The target is galactose-specific lectin nattectin-like, from Neocloeon triangulifer.

Target sequence: MKTKGATLIILCICIAGFLPGNGKADSAIGAVVELMISNCVKVYDRLNIGVTETGTYLFTTQYLTWDEARQYCKGLGLELATTDTKLKTDVIFEEALDKFKNETARFWTSGSDKGRKPGKFFWSNGNALNESLWLSGQPKNVNDKEPSCITLRKGGLGDCPCSVRRRTVCEYIE

Starting antibody Fv, numbered sequentially along each chain: VH: QVQLLESGAVLARPGTSVKISCKASGFSITKYGMHWVKQRPGQGLEWIGGNGPYTGEIMYDPKFQGRVTITADTSTSTVFMELSSLRSEDTAVYYCARLGKYTPSYWGQGTLVTVSS VL: DIQMTQSPSSLSASVGDRVTITCKASQDRVSSLSWYQQKPEKAPKSLIYYTSYLQDGVPSRFSGSGSGTDYTLTISSLQPEDFATYYCLQSKKFPLTFGGGTKVEIK

Predicted structure:
């Protein structure tokens, strides 16, 4: 049985967070558990995963449209990240900087005006965008011809037409 | 509300071991990193060891590696620190703390460990 | 390891003074920097997390700032209860490291 990447990530987090502290273990079982924890850390590094107190985030290297990015995250058992507070926007981008060293990178989030009046942005959880999270001069791509989707950038949020290809940040939902 | 309650003061002899506890309430110790911090009389704060969020892997300052064991019991929300082969320079207050990378921090009240011959 | 150089090691000030304490990191972009206040015989009290976020219940005269390697705690108007020792902590990388402390004394 093959474990998909998202399932492996969830299993590693659960095992590492819930190992019993009862003091005594079979030496063979203990050695296997320690090897599994070590391999989980290596898997996190290869998958560009940031584990933080505000959430666990997966950053992609591939460029996708917003709809493709949404399906990519869902296929992994994750969701597009919701960056609905100043702290969360800063933390998620700080984690991205640690992995990519790219201050101009842009990542799809769950936010869009799809199915709404142009310029009325909502997150996948149904909450409206806090307008204070826009970077200066944003949004720039609102129109009545195609929907606009929210990108995470250094220092805040911007928008792009949902058909544009960007990197993606997925979020583990608890 | 977040609270960290440490076990009581300990008087110990050189060469013995001490195990102190820290009971957490108001948050999940599996979600947040739990840490131990040493402070000798009149001295600064010194990190001993702890873990990051969602991981049970304990990291130690090299100065303490091999003499300190940090463990947790998630069923009782309690973190432990055991320090072995006690020396006079181990006389200090030992704090447990939730030390957030991106979130607020909280401290226990401290446990005085006195090592005297 | 990231080393934190905190300065000054002590200072004397009067009630109402603006006080500035600095921490310099040995590596760039620490960002996960917090500030603590400690009075004699007491546990540290958390003031600031993630460079500039004020912890709940901390008076607004306290503020944190910084970027790169340089981080600052500012007390805009020193009050009698602010005479204490202050520590920074970097929590970007293990091992976590404290600054050496700054004792703020009455002039």
């Amino acid at each position: 049985m093959k474990t998909k990447g998202a399932t492996l990530i969830i299993l590693c987090i659960c095992i590492a967070g819930f190992l019993p502290g009862n003091g005594k273990a079979d030496s063979a079982i203990g050695a296997v558990v320690e090897l599994m924890i070590s391999n989980c850390v290596k898997v996190y590094d290869r998958l560009n995963i940031g584990v933080t107190e505000t959430g666990t985030y997966l950053f992609t290297t591939q460029y996708l449209t917003w709809d493709e990015a949404r399906q990519y995250c869902k296929g992994l058992g994750l969701e597009l990240a919701t960056t609905d507070t100043k702290l969360k926007t800063d933390v998620i981008f700080e984690e991205a900087l640690d992995k990519f060293k790219n201050e101009t990178a842009r990542f799809w989030t769950s936010g869009s005006d799809k199915g709404r009046k142009p310029g009325k942005f909502f997150w996948s959880n149904g909450n409206a965008l806090n307008e204070s999270l826009w970077l200066s001069g944003q949004p720039k791509n609102v129109n009545d011809k195609e929907p606009s989707c929210i990108t995470l950038r250094k220092g805040g949020l911007g928008d792009c037409p949902c058909s544009v290809r960007r990197r993606t940040v997925c979020e583990y939902i608890e | 509300q977040v609270q960290l309650l440490e076990s009581g003061a300990v008087l110990a002899r050189p060469g013995t071991s001490v195990k102190i506890s820290c009971k957490a309430s108001g948050f999940s110790i599996t979600k947040y990193g739990m840490h131990w911090v040493k402070q000798r009389p009149g001295q600064g704060l010194e990190w001993i060891g702890g873990n990051g969020p969602y991981t049970g892997e304990i990291m130690y300052d090299p100065k303490f590696q091999g003499r300190v064991t940090i463990t947790a019991d998630t069923s009782t929300s309690t973190v432990f620190m055991e320090l072995s082969s006690l020396r006079s320079e181990d006389t200090a207050v030992y704090y447990c703390a939730r030390l957030g990378k991106y979130t607020p921090s909280y401290w226990g009240q401290g446990t005085l460990v006195t090592v005297s011959s | 390891d990231i080393q934190m150089t905190q300065s000054p090691s002590s200072l004397s000030a009067s009630v109402g003074d603006r006080v500035t304490i600095t921490c310099k990191a040995s590596q760039d972009r620490v960002s996960s920097l917090s500030w603590y206040q400690q009075k004699p015989e007491k546990a540290p009290k958390s003031l600031i997390y993630y460079t500039s976020y004020l912890q709940d219940g901390v008076p607004s005269r306290f503020s944190g700032s910084g970027s790169g390697t340089d981080y600052t705690l500012t007390i805009s108007s020193l009050q009698p209860e602010d005479f204490a020792t202050y520590y920074c902590l970097q929590s970007k990388k293990f091992p976590l490291t404290f600054g050496g402390g700054t004792k703020v004394e009455i002039k």

All structures and outcomes here are computed, and none has been tested experimentally.

## Heavy 54 and 57

Q: What happens when heavy tyrosine 54 goes to phenylalanine and glutamate 57 to lysine, both in CDR-H2?

A: The variant outperforms the start in silico and becomes the current lead. Phe54 still rests against target Val51, so the lost hydrogen bond to target Glu174 seems dispensable. Lys57 grazes target Ile37, and light Tyr50 gains a hydrogen bond to target Asp90's backbone. Neither mutation can claim sole credit.

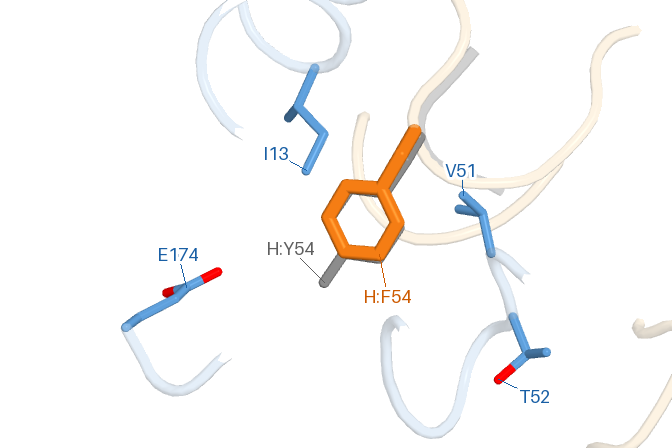
Heavy tyrosine 54 (gray) to phenylalanine (orange), with target Val51 and Glu174 (blue). Each close-up shows one of several predicted models, with close polar atoms joined by dashes; some don't hold up in repeat predictions, and the text doesn't count them.

## Heavy 56, light 53

Q: What about heavy glycine 56 to leucine (CDR-H2) with light tyrosine 53 to leucine (CDR-L2)?

A: Predicted affinity decreases sharply. Heavy Leu56 adds packing against target Leu19 and Ile37. Light Leu53 keeps target Leu87 but loses Lys86 and, lacking a hydroxyl, the hydrogen bond to Asp90. That bond, or glycine's flexibility, may outweigh the new packing.

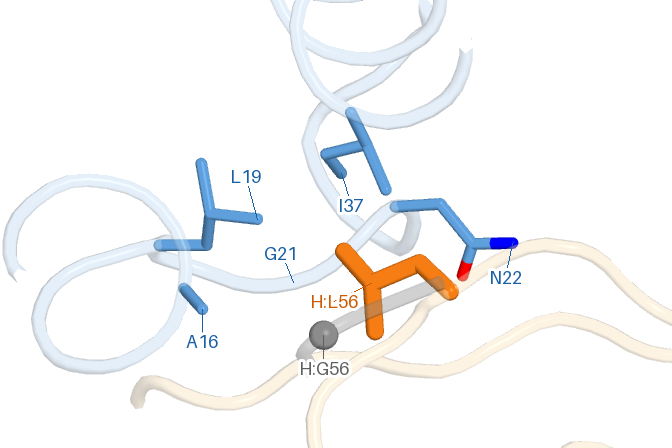
Heavy glycine 56 to leucine, with target Leu19 and Ile37.

## Heavy 56 and 102

Q: How does heavy glycine 56 to proline fare with heavy tyrosine 102 to phenylalanine (CDR-H3)?

A: It is a large predicted loss. Pro56 meets target Leu19 and Ile37, but Phe102 gives up tyrosine's hydrogen bond to target Glu95 and its contact with Thr52. Heavy Lys101's salt bridge to Glu95 also disappears, suggesting that the hydroxyl helps organize this acidic patch.

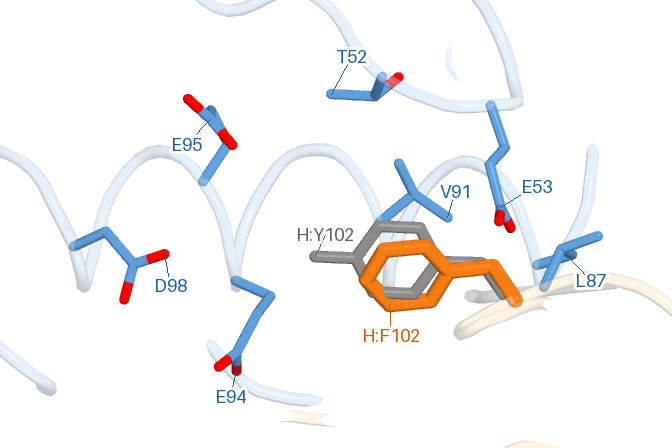
Heavy tyrosine 102 to phenylalanine, with target Thr52, Val91 and Glu95.

## Heavy 32 and 102

Q: And heavy tyrosine 32 to phenylalanine (CDR-H1) with heavy tyrosine 102 to isoleucine?

A: The pair is expected to reduce affinity greatly, and no reliable pose emerges. In the current lead, Tyr32 leans on target Glu53, while Tyr102 spans target Thr52, Val91, Glu94 and Glu95. Isoleucine, lacking both ring and hydroxyl, is the likelier cause.

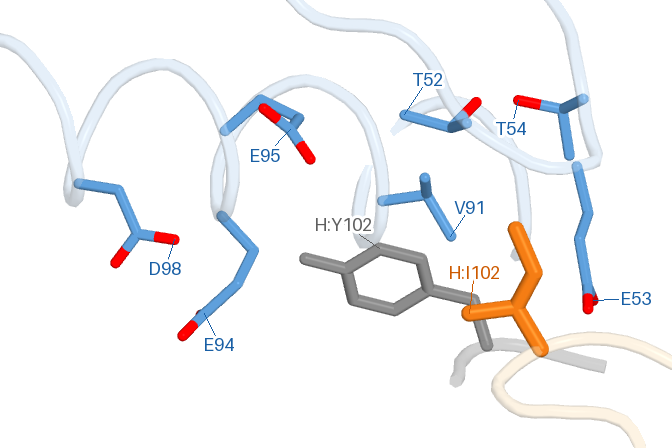
Heavy tyrosine 102 to isoleucine, with target Val91, Glu94 and Glu95.

## Heavy 55 and 102

Q: What follows from heavy threonine 55 to glutamine (CDR-H2) and heavy tyrosine 102 to lysine?

A: The variant underperforms badly in silico, with its placement uncertain. Thr55 only skims target Ala16 and Ile37. Lysine could complement the target's glutamates, but charge probably cannot replace a ring's broad packing.

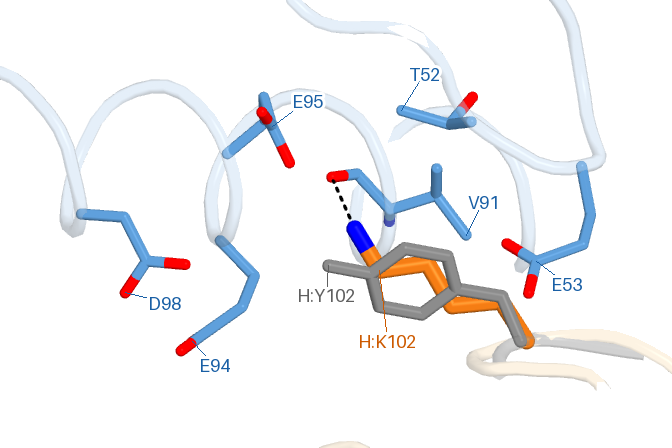
Heavy tyrosine 102 to lysine, with target Glu94 and Glu95.

## Heavy 32 and 102, light 50

Q: How about heavy tyrosine 32 to threonine, heavy tyrosine 102 to methionine and light tyrosine 50 to histidine (CDR-L2)?

A: Predicted affinity decreases steeply, and the pose is unresolved. Light Tyr50 normally covers target Leu87, Asp90 and Val91, which the smaller, more polar histidine may do poorly. The heavy mutations also remove rings, so blame cannot be assigned.

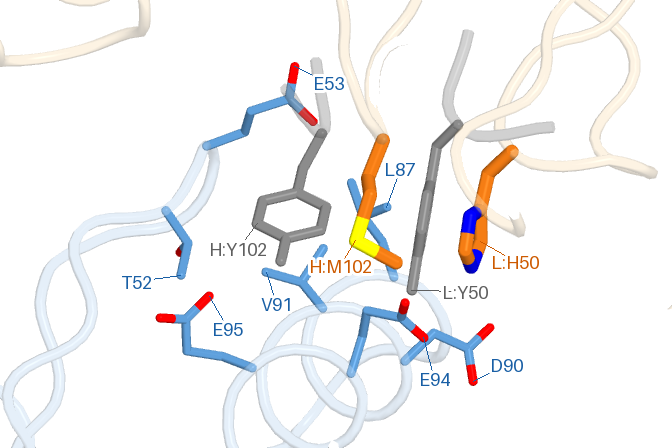
Heavy tyrosine 102 to methionine and light tyrosine 50 to histidine, with target Asp90, Val91 and Glu95.

## Heavy 102 and 103

Q: What does heavy tyrosine 102 to phenylalanine do alongside heavy threonine 103 to aspartate (CDR-H3)?

A: The result is a large predicted loss, without a dependable structure. Thr103 lies against target Glu53, so aspartate may bring repulsion just as the hydroxyl that bonds to target Glu95 is removed.

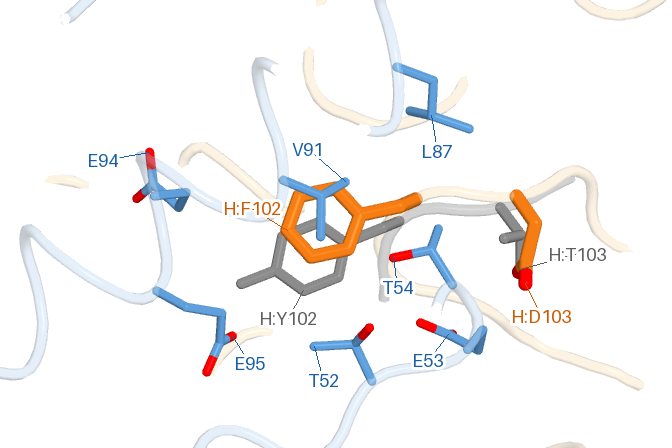
Heavy tyrosine 102 to phenylalanine and threonine 103 to aspartate, overlaid on the earlier pose with target Glu53 and Glu95.

## Heavy 55 and 102 again

Q: And if heavy tyrosine 102 to phenylalanine comes with heavy threonine 55 to alanine?

A: This variant falls far below the current lead in silico. Ala55 just brushes target Leu19. Phe102 keeps most of its packing and its backbone hydrogen bond to target Glu53, yet target Glu95 again loses both the hydroxyl and the heavy Lys101 salt bridge. The repetition points to the hydroxyl, though it is never tested alone.

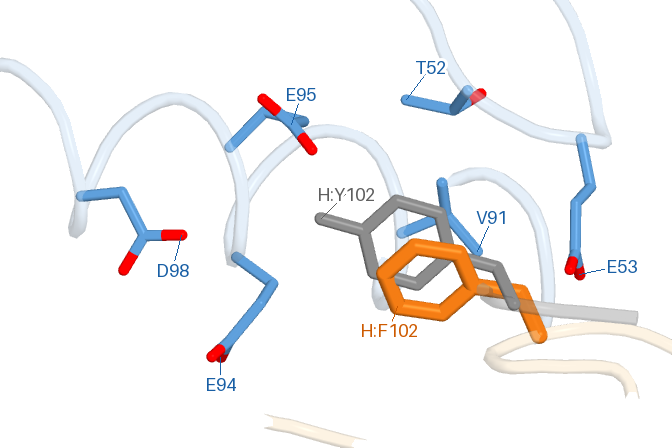
Heavy tyrosine 102 to phenylalanine, with target Glu53 and Glu95.

## Heavy 53, light 53

Q: What comes of heavy proline 53 to isoleucine (CDR-H2) with light tyrosine 53 to asparagine?

A: Predicted affinity decreases, and the pose shifts. Heavy Ile53 preserves proline's contacts with target Thr52 and Glu53, but light Asn53, perhaps too short, makes no lasting contact. Heavy Phe54 gains target Val41 and Tyr44, while light Tyr50 lets go of target Asp90 and heavy Lys101 loses its salt bridge.

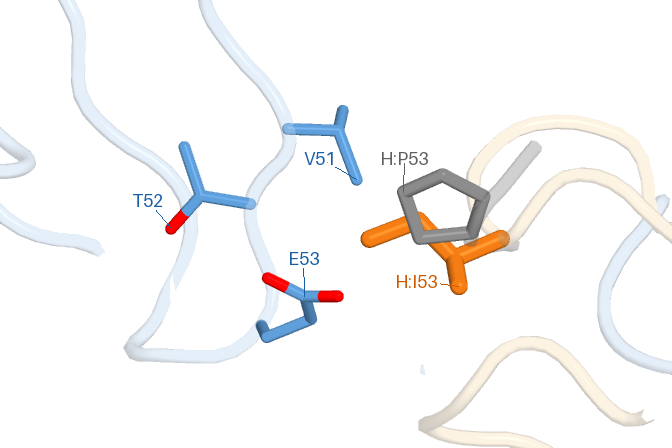
Heavy proline 53 to isoleucine, with target Thr52 and Glu53.

## Light 29 and 49

Q: What about light arginine 29 to isoleucine (CDR-L1) with light tyrosine 49 to leucine (framework)?

A: They are expected to reduce affinity substantially, and no trustworthy pose forms. Arg29 makes salt bridges with target Glu94 and Asp98, which uncharged isoleucine cannot. Replacing Tyr49 may also disturb packing against target Leu87.

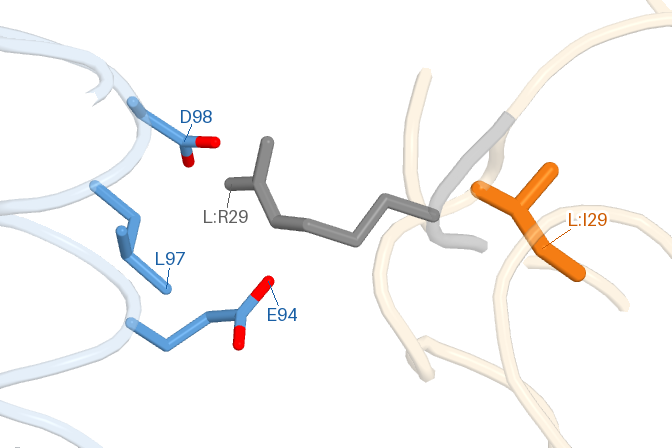
Light arginine 29 to isoleucine, overlaid on the earlier pose with target Glu94, Leu97 and Asp98.

## Heavy 100, light 31

Q: How do heavy glycine 100 to aspartate (CDR-H3) and light serine 31 to threonine (CDR-L1) fare?

A: They give a large predicted loss and an uncertain pose. Gly100 sits at the edge of target Glu53, and Ser31 at the edge of target Glu94. Placing another acid beside Glu53 seems the more disruptive change.

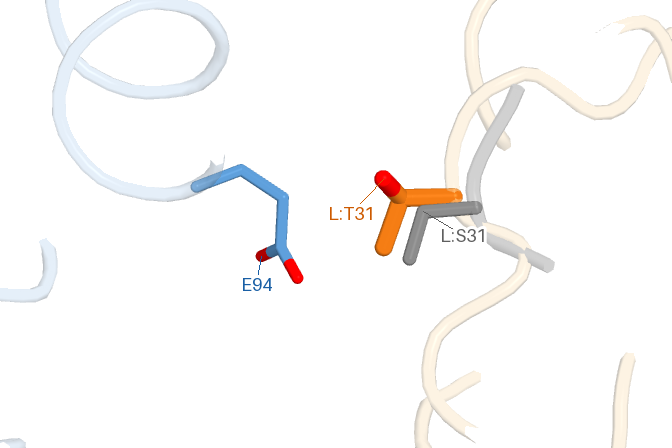
Light serine 31 to threonine, with target Glu94.

## Heavy 55, light 29 and 53

Q: What happens with heavy threonine 55 to glutamine, light arginine 29 to lysine and light tyrosine 53 to tryptophan?

A: The variant underperforms severely in silico and cannot be placed reliably. Lysine keeps the charge but may not span target Glu94 and Asp98 as arginine does. Tryptophan lacks the hydroxyl that meets target Asp90. Glutamine's share is unknown.

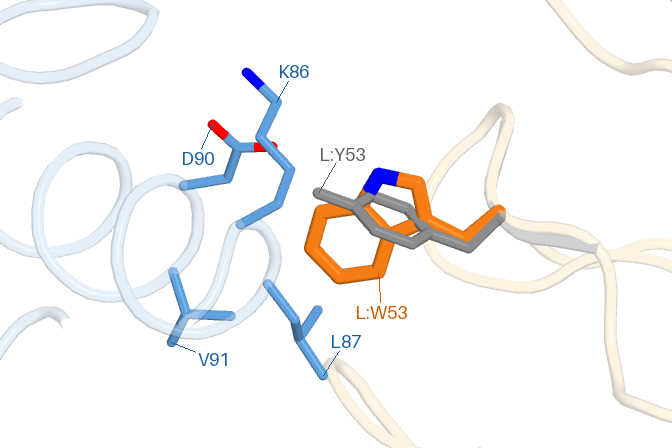
Light tyrosine 53 to tryptophan, overlaid on the earlier pose with target Leu87 and Asp90.

## Heavy 102, light 50 and 53

Q: And heavy tyrosine 102 to arginine, light tyrosine 50 to valine and light tyrosine 53 to aspartate?

A: Predicted affinity decreases drastically, leaving no credible pose. All these tyrosines pack and hydrogen-bond along the target's Leu87 to Glu95 stretch. Their rings are gone, and light Asp53 may repel target Asp90.

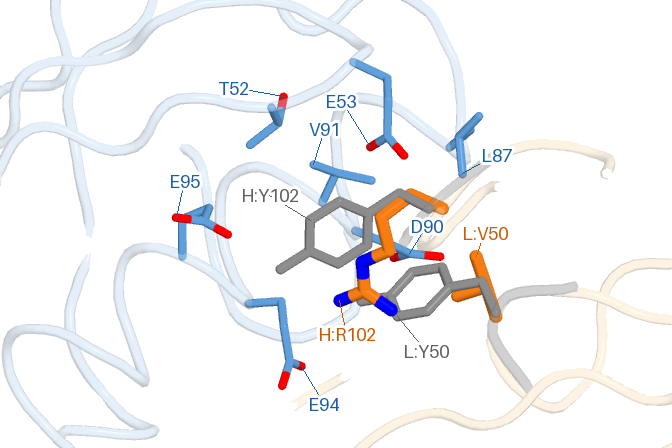
Heavy tyrosine 102 to arginine and light tyrosine 50 to valine, overlaid on the earlier pose with target Asp90, Val91 and Glu95.

## Heavy 55 and 100

Q: What do heavy threonine 55 to tryptophan and heavy glycine 100 to proline do?

A: They bring a predicted gain, and this variant becomes the current lead. Both turn glancing contacts into packing: Trp55 against target Leu19, Pro100 against target Glu53. Light Ser31 gains a hydrogen bond to target Glu94, though heavy Pro53 loses its contacts. Tryptophan plausibly suits this hydrophobic patch, and proline may stiffen the loop without adding charge, but their effects are not separated.

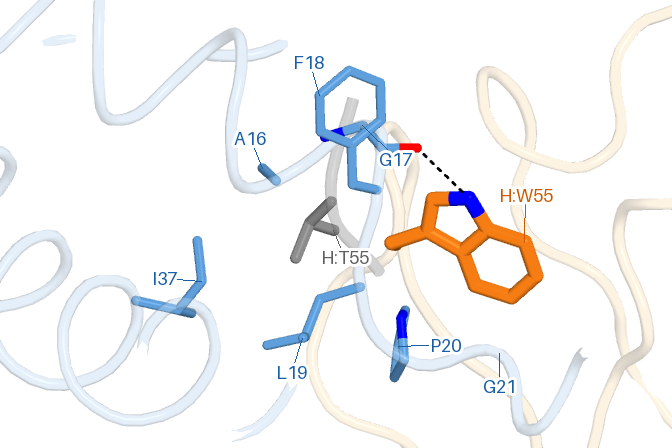
Heavy threonine 55 to tryptophan, with target Ala16, Leu19 and Ile37.

## Heavy 32, 52 and 103

Q: What about heavy tyrosine 32 to phenylalanine, glycine 52 to serine (CDR-H2) and threonine 103 to isoleucine?

A: The combination is expected to enhance affinity, and it carries forward. Phe32 and Ile103 keep their predecessors' packing against target Glu53, while Ser52 makes no stable contact. Elsewhere, heavy Ile29 and Asn51 reach target Leu19, and heavy Thr30 reaches target Gly17. The mutated residues' own contacts do not explain the gain. Phe32's presence here suggests that Ile102 drove their earlier joint loss.

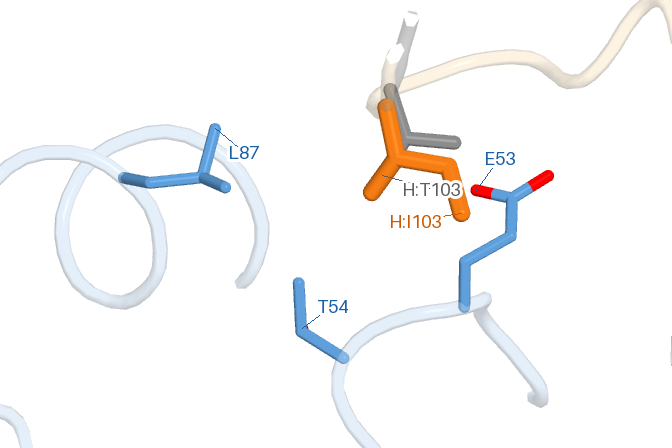
Heavy threonine 103 to isoleucine, with target Glu53.

## The final design

This last variant is the best overall, far outperforming the start in silico with a confidently modelled interface. It carries heavy Phe32, Ser52, Phe54, Trp55, Lys57, Pro100 and Ile103, and an unchanged light chain.

Final sequence: VH: QVQLLESGAVLARPGTSVKISCKASGFSITKFGMHWVKQRPGQGLEWIGGNSPFWGKIMYDPKFQGRVTITADTSTSTVFMELSSLRSEDTAVYYCARLPKYIPSYWGQGTLVTVSS VL: DIQMTQSPSSLSASVGDRVTITCKASQDRVSSLSWYQQKPEKAPKSLIYYTSYLQDGVPSRFSGSGSGTDYTLTISSLQPEDFATYYCLQSKKFPLTFGGGTKVEIK

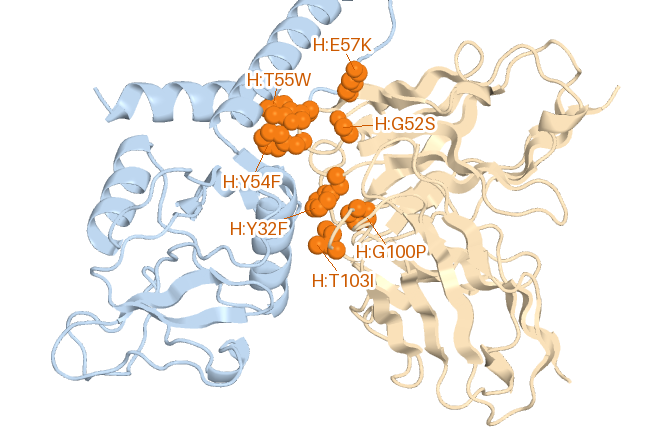
The final complex, with the target pale blue, the binder pale orange and mutated side chains as orange spheres.

## What this target wants

Along the target's acidic helix, the predictions favor tyrosines that both pack and hydrogen-bond: heavy Tyr102 at target Val91 and Glu95, and light Tyr50 and Tyr53 at target Leu87 and Asp90. They also favor light Arg29 at target Glu94 and Asp98, with light Lys92 also pairing with Asp98. Every variant replacing those tyrosines or that arginine underperforms, though always with other mutations present.

Around target Glu53, they favor uncharged side chains at heavy 32, 100 and 103, with backbone hydrogen bonds from heavy 101 and 102. The hydrophobic patch appears to suit aromatics: in the final model, heavy Phe54 covers target Ile13, Ala16 and Val51, and heavy Trp55 covers target Ala16, Ile37, Cys40, Val41 and Tyr44.

The predictions argue against aspartate beside the target's acids, against losing the key tyrosine hydroxyls and, more tentatively, against replacing heavy Gly56.